Designing a small binder for a bacterial DNA-binding protein

The binder covers a helix near the start of its target, a bacterial DNA-binding protein, along with the following loop and a neighboring strand. It is a helical miniprotein of 68 residues. All structures and binding effects here are computed estimates, and none has been tested by experiment.

Target: MNTVVLEVRSLTDTLADAVQAMKTGRAEKEVRISFATPELLWKVLTAKRWELLKAMCGAGPISIREAARRVHRDVKAVHGDITALLNVGILSRVADGSVEFPFEAIKVEFMLQAV

Starting binder: DDYLVPFLLVRAVLGSEDYSELKREIIKVLKEDEDIDDPKVREFIEFLENDDDESNYEILKRFIKGYV

Predicted starting complex, target first:
Amino acid sequence: MNTVVLEVRSLTDTLADAVQAMKTGRAEKEVRISFATPELLWKVLTAKRWELLKAMCGAGPISIREAARRVHRDVKAVHGDITALLNVGILSRVADGSVEFPFEAIKVEFMLQAV
Amino acid sequence: DDYLVPFLLVRAVLGSEDYSELKREIIKVLKEDEDIDDPKVREFIEFLENDDDESNYEILKRFIKGYV
Repeated sequence: MNTVVLEVRSLTDTLADAVQAMKTGRAEKEVRISFATPELLWKVLTAKRWELLKAMCGAGPISIREAARRVHRDVKAVHGDITALLNVGILSRVADGSVEFPFEAIKVEFMLQAV
Repeated sequence: DDYLVPFLLVRAVLGSEDYSELKREIIKVLKEDEDIDDPKVREFIEFLENDDDESNYEILKRFIKGYV
């Protein structure tokens, strides 16, 4: 399954993970996007952006205008959501300027601990 | 500024042509930040200073580019 993993991780832990990967010669199979704080993650993955991703799943490369039609939303608003998702690597732009969601799944990982 | 360092690291990845150049730029960024004093960061720098394995270029780029 081609999965993107969204997680909350400090810079120092990310660097430690990089050292471990280089020592073993193993890159992780899953694409990971690490956010410094939960607030940054929630800023990106809003309810409206989640619905947009569901509509783009399996669609292949489509235009921003086509994405907006699929979710029945204003093109300007969808353009903003697509831009935010492109900037973090959840969406990808292809050669003709179309955008795609190139994953079969999103996994969101972080821990909320009781005090 | 807590986000300046990650920004400079991503720029080092985008500007580098090989592992030696990427290592130098990353080490420079981390050593010039007087507020970073962490054993994990020191270990990372030490590893890079002693690592000649060119295949690690792609691994290192992947970790830095995936940080937001």

Every mutation is in the binder. Each mutant is built from, and compared with, the best design so far.

Q: Is L48Y/R62I likely to make the binder stickier toward the target?

A: No, likely less sticky, so both mutations are dropped. In the third helix, tyrosine rests on target M22 just as leucine does. In the fourth, isoleucine loses arginine's hydrogen bond to the target E28 backbone and only grazes target A27. Either mutation could be responsible.

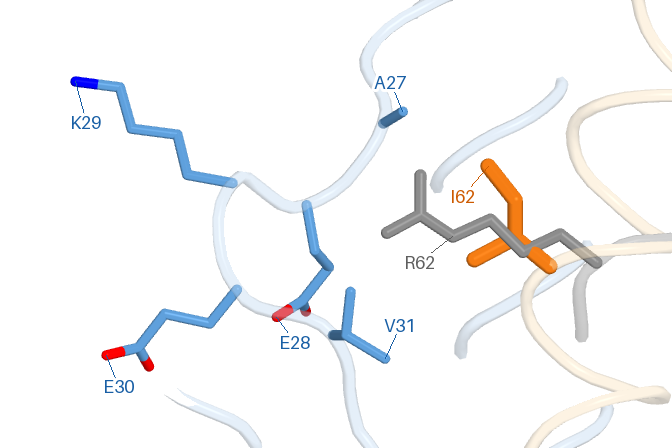
R62I near target A27 and E28, with the old side chain gray, the new one orange and target residues blue. The close-ups each come from a single predicted structure, whose polar contacts are dashed; the description keeps to bonds found in a majority of the models.

Q: Where does D2E/Y67L belong: stronger binder, weaker binder, or no change?

A: Stronger binder, by prediction, and it becomes the best design so far. Position 2 makes no lasting contact either way. In the tail, leucine keeps tyrosine's packing against target L11 and T14 but gives up its other contacts, including backbone hydrogen bonds. Binder V5 now reaches target L11. Snugger nonpolar packing may help, though neither mutation is isolated.

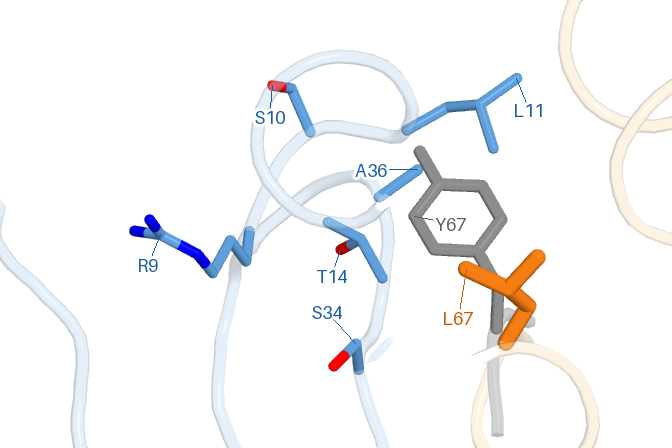
Y67L beside target L11, T14 and S34.

Q: After R62N, does the binder bind the target more or less avidly?

A: Apparently neither; predicted binding is about the same, and R62 stays. The shorter asparagine loses the hydrogen bonds to the backbone of target E28 and K29, while binder F63 gains contact with target E28. Those bonds seem dispensable.

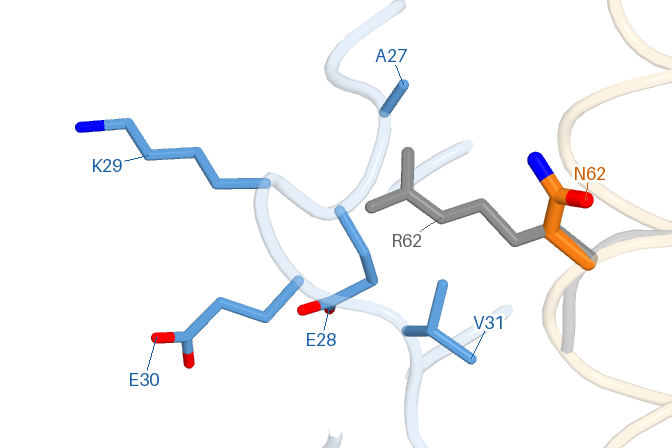
R62N near target E28 and K29.

Q: Is R62K/V68T a gain or a loss for binding?

A: A predicted loss, so it is discarded. Lysine merely brushes the target loop. At the binder's tip, threonine keeps valine's backbone bond to target S34 and its packing with target F35 and V88, but loses target L40. Since position 62 tolerates asparagine, the likelier cause is a hydroxyl among these greasy neighbors.

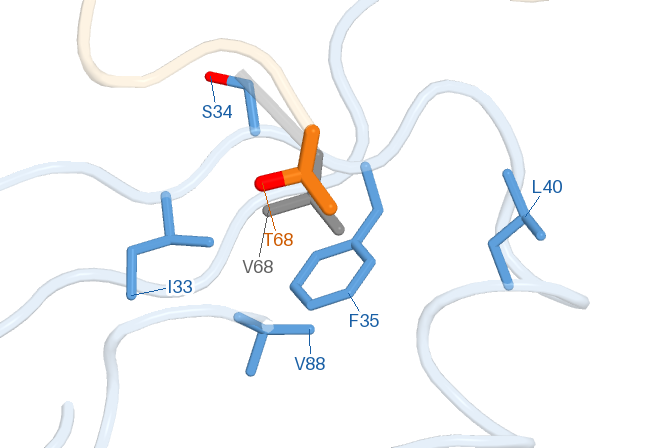
V68T among target F35, L40 and V88.

Q: Is N56Q likely to make the binder stickier?

A: No, likely far less sticky, and N56 stays. This fourth-helix asparagine lies against target M22. Glutamine adds just one methylene, yet the model finds no reliable placement for the binder. Space may be tight, but the cause is uncertain.

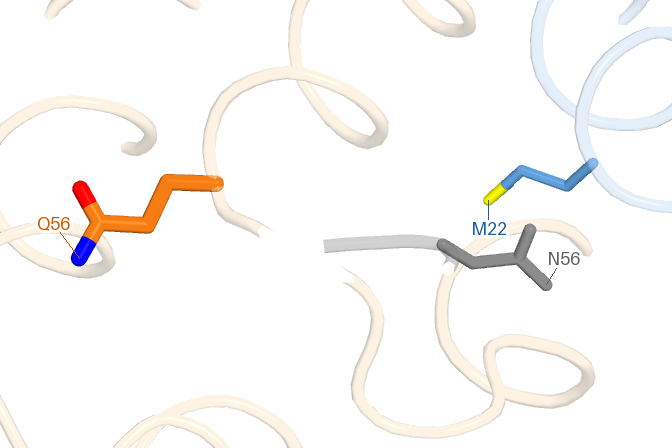
N56Q laid onto the earlier design's pose, beside target M22.

Q: Which bin suits E2K/L48I/I59M/L60M: stronger, weaker, or no change?

A: Much weaker, as modeled, and none is kept. Position 2 remains out of contact, and position 48 still only skims target M22. Both methionines preserve the old packing around that residue, with binder M59 also reaching target A27. The contacts do not explain the drop.

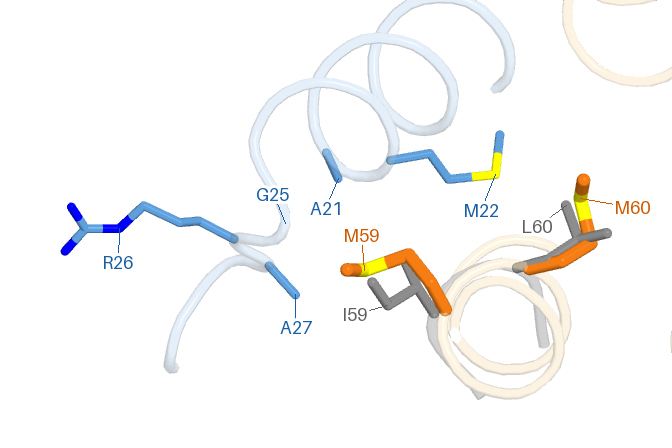
I59M and L60M near target A21, M22 and A27.

Q: With P6R, is binding more or less avid?

A: More avid, the model suggests, and this becomes the best design so far. The first-helix proline has no steady contact, whereas arginine hydrogen-bonds to the backbone of target R9 and S34 and lies against target A36. Binder E2 now bonds to the target L11 backbone, and binder Y3 trades target L40 for A36. The long hydrogen-bond donor plausibly anchors this helix, and removing proline may also steady it.

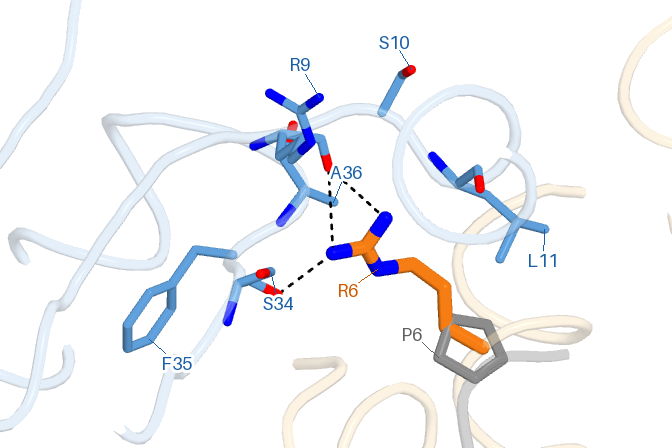
P6R beside target R9, S34 and A36.

Q: Would you call F44W a gain or a loss?

A: A loss, by prediction, so F44 stays. In the third helix, tryptophan keeps phenylalanine's packing on target L15 and V19 and adds a hydrogen bond to the L15 backbone. However, binder K40 leaves target A16, and binder E43 loses its salt bridge to target K23. The larger ring probably displaces its neighbors.

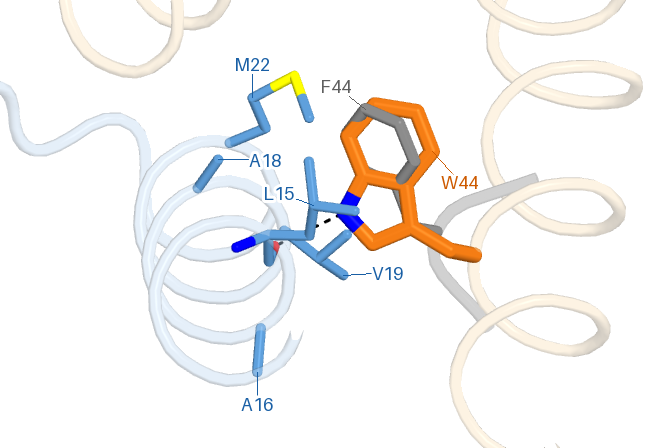
F44W against target L15 and V19.

Q: Is R6Y/D33N/F63K/L67Y likely to make the binder stickier?

A: No, likely much less sticky, and it is set aside. The pose shifts, Y6 makes none of arginine's contacts, and binder E2 and Y3 lose theirs. Position 33 stays clear of the target. K63 swaps packing on target A21 for a salt bridge to target E28, while Y67 adds target S34 and A36. Losing R6 is a plausible cause, but the mutations cannot be separated.

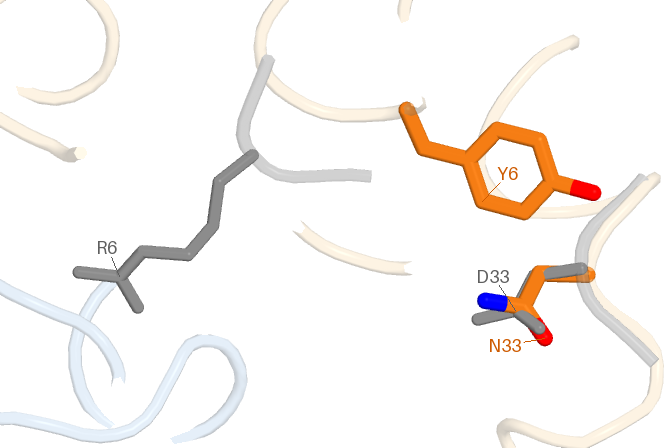
R6Y and D33N, with the old binder laid onto the new pose and no target residue close enough to draw.

Q: How would you sort R6M/F44E: stronger, weaker, or no change?

A: Far weaker, according to the model, so neither is kept. Methionine cannot replace arginine's hydrogen bonds, and binder E2 and Y3 again detach. Glutamate bonds to the target A16 backbone but abandons target V19 and puts a charge beside nonpolar target L15. Both mutations may hurt.

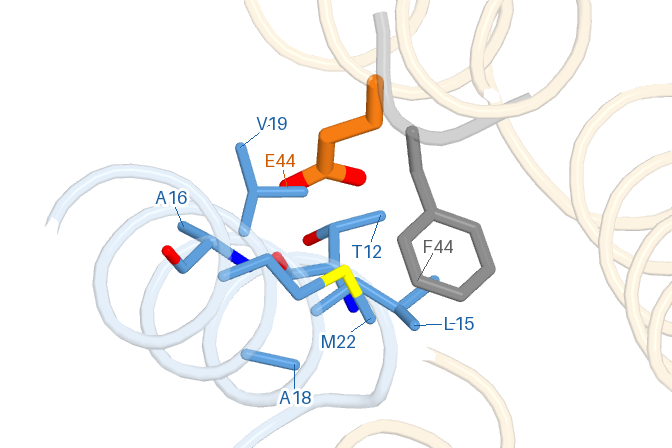
F44E near target L15, A16 and V19.

Q: After Y3I/K40H, does the binder hold on more or less avidly?

A: Apparently neither; the prediction hardly moves, and the mutant is not adopted. Isoleucine weakens the contact with target A36. Histidine, in the third helix, keeps target A16 but loses target T12 and lysine's salt bridge to target D13. That bridge appears to contribute little.

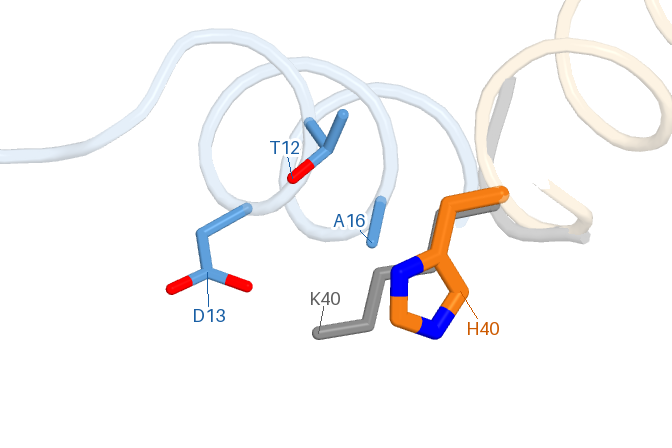
K40H near target T12, D13 and A16.

Q: Is K40R/V41A/I59V/R62Q a gain or a loss?

A: A wash, by prediction, so nothing carries forward. R40 keeps the salt bridge to target D13 and adds a hydrogen bond to target T12. A41, like valine, makes only glancing contact. V59 loses target G25, and Q62 preserves the bond to the target E28 backbone. Small effects may cancel.

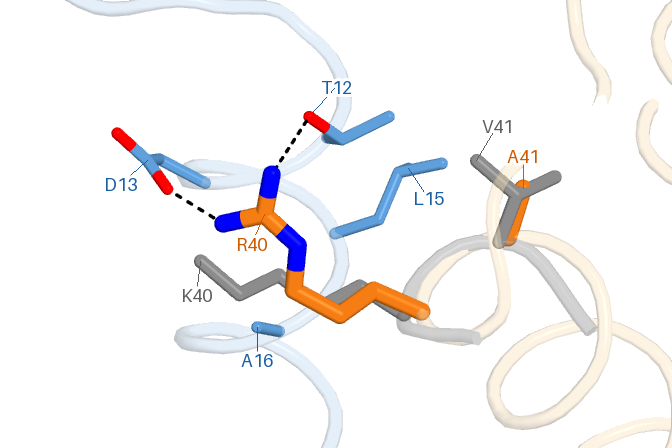
K40R and V41A near target T12, D13 and L15.

Q: Is F47M likely to make the binder stickier?

A: No, likely about unchanged, and F47 stays. In the third helix, methionine still covers target M22 and K23, although it loses target V19. A flexible nonpolar chain seems an adequate substitute for the ring.

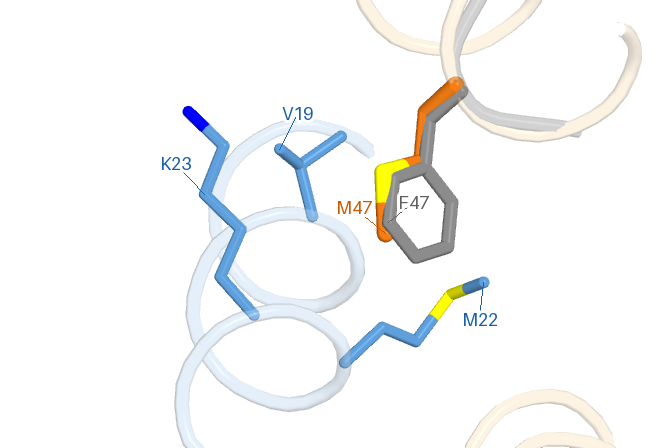
F47M beside target V19, M22 and K23.

Q: Does R6L/L67R count as stronger, weaker, or no change?

A: Much weaker in the model, and both are dropped. Leucine forfeits the backbone bonds at position 6 and only grazes target L11. R67 keeps target T14 but trades L11 for S34, and binder L9 also loses target L11. Stripping both the polar anchor and nonpolar packing may account for this.

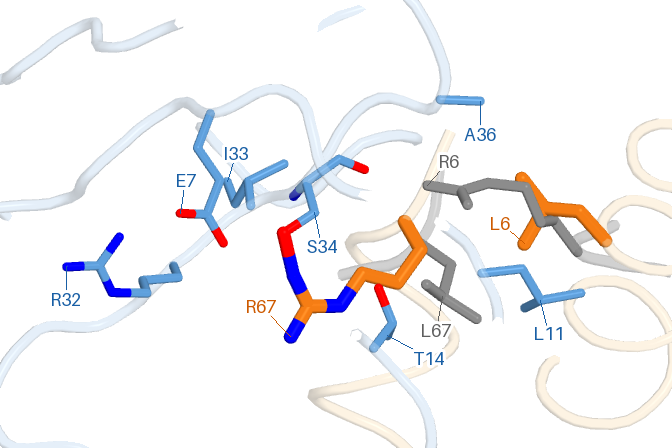
R6L and L67R near target L11, T14 and S34.

Q: With E2F/F47D/R62I/V68L, is binding more or less avid?

A: Far less avid, the prediction says, so it is discarded. F2 loses the bond to the target L11 backbone, and I62 the bond to target E28. D47 forms a salt bridge with target K23 but leaves target M22. L68 picks up target I33 while losing target L40 and the backbone bond to target A36. No single loss can be blamed.

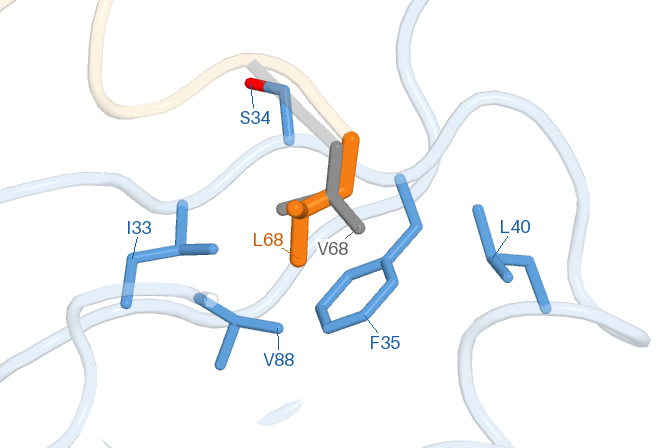
V68L among target I33, F35 and V88.

Q: In your view, is D1S/V5T/I36V/F63K a gain or a loss?

A: A predicted gain, and it becomes the best design so far. Positions 1 and 36 remain off the target, and T5 meets target L11 as valine does. K63 keeps target D17 and A18, releases A21 and forms a salt bridge with target E28. Lysine plausibly suits these acidic surroundings, but it is not isolated, and it also appears in a much weaker mutant lacking R6.

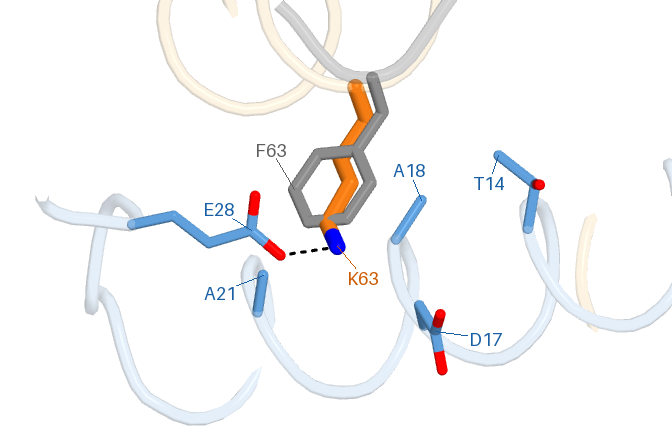
F63K near target D17, A18 and E28.

This last mutant is the best overall. It carries D1S/D2E/V5T/P6R/I36V/F63K/Y67L and is predicted to bind far better than the start, with a confidently modeled interface.

Final binder: SEYLTRFLLVRAVLGSEDYSELKREIIKVLKEDEDVDDPKVREFIEFLENDDDESNYEILKRKIKGLV

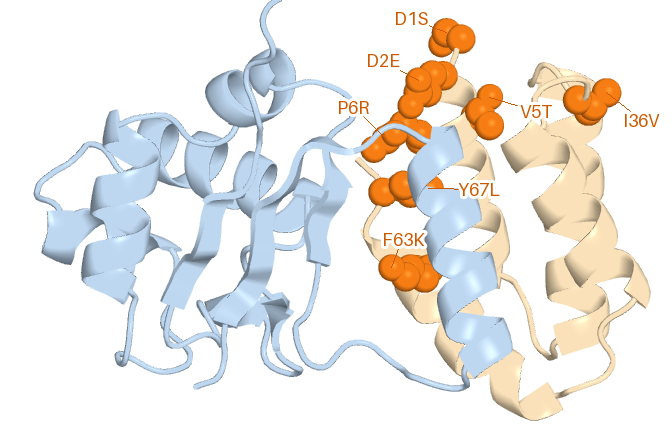
The final complex, with the target pale blue, the binder pale orange and side chains that differ from the start as orange spheres.

The predictions favor nonpolar cover for the target's helix: phenylalanine at binder position 44 over target L15 and V19, phenylalanine or methionine at 47, and L48, I59 and L60 around target M22, with asparagine retained at 56. Arginine at 6, bonding to the backbone of target R9 and S34, is the best-supported improvement. In the tail, they favor leucine at 67 and valine at 68, where binder G66 and V68 pair with the target strand. Glutamate at 2 and lysine at 63 are favored only in combinations, while positions 3, 40 and 62 look more forgiving.

The predictions argue against enlarging binder residues 44 or 56. With less certainty, because other mutations come along, they also disfavor replacing R6, putting acids at 44 or 47, and adding polar side chains at 67 or 68.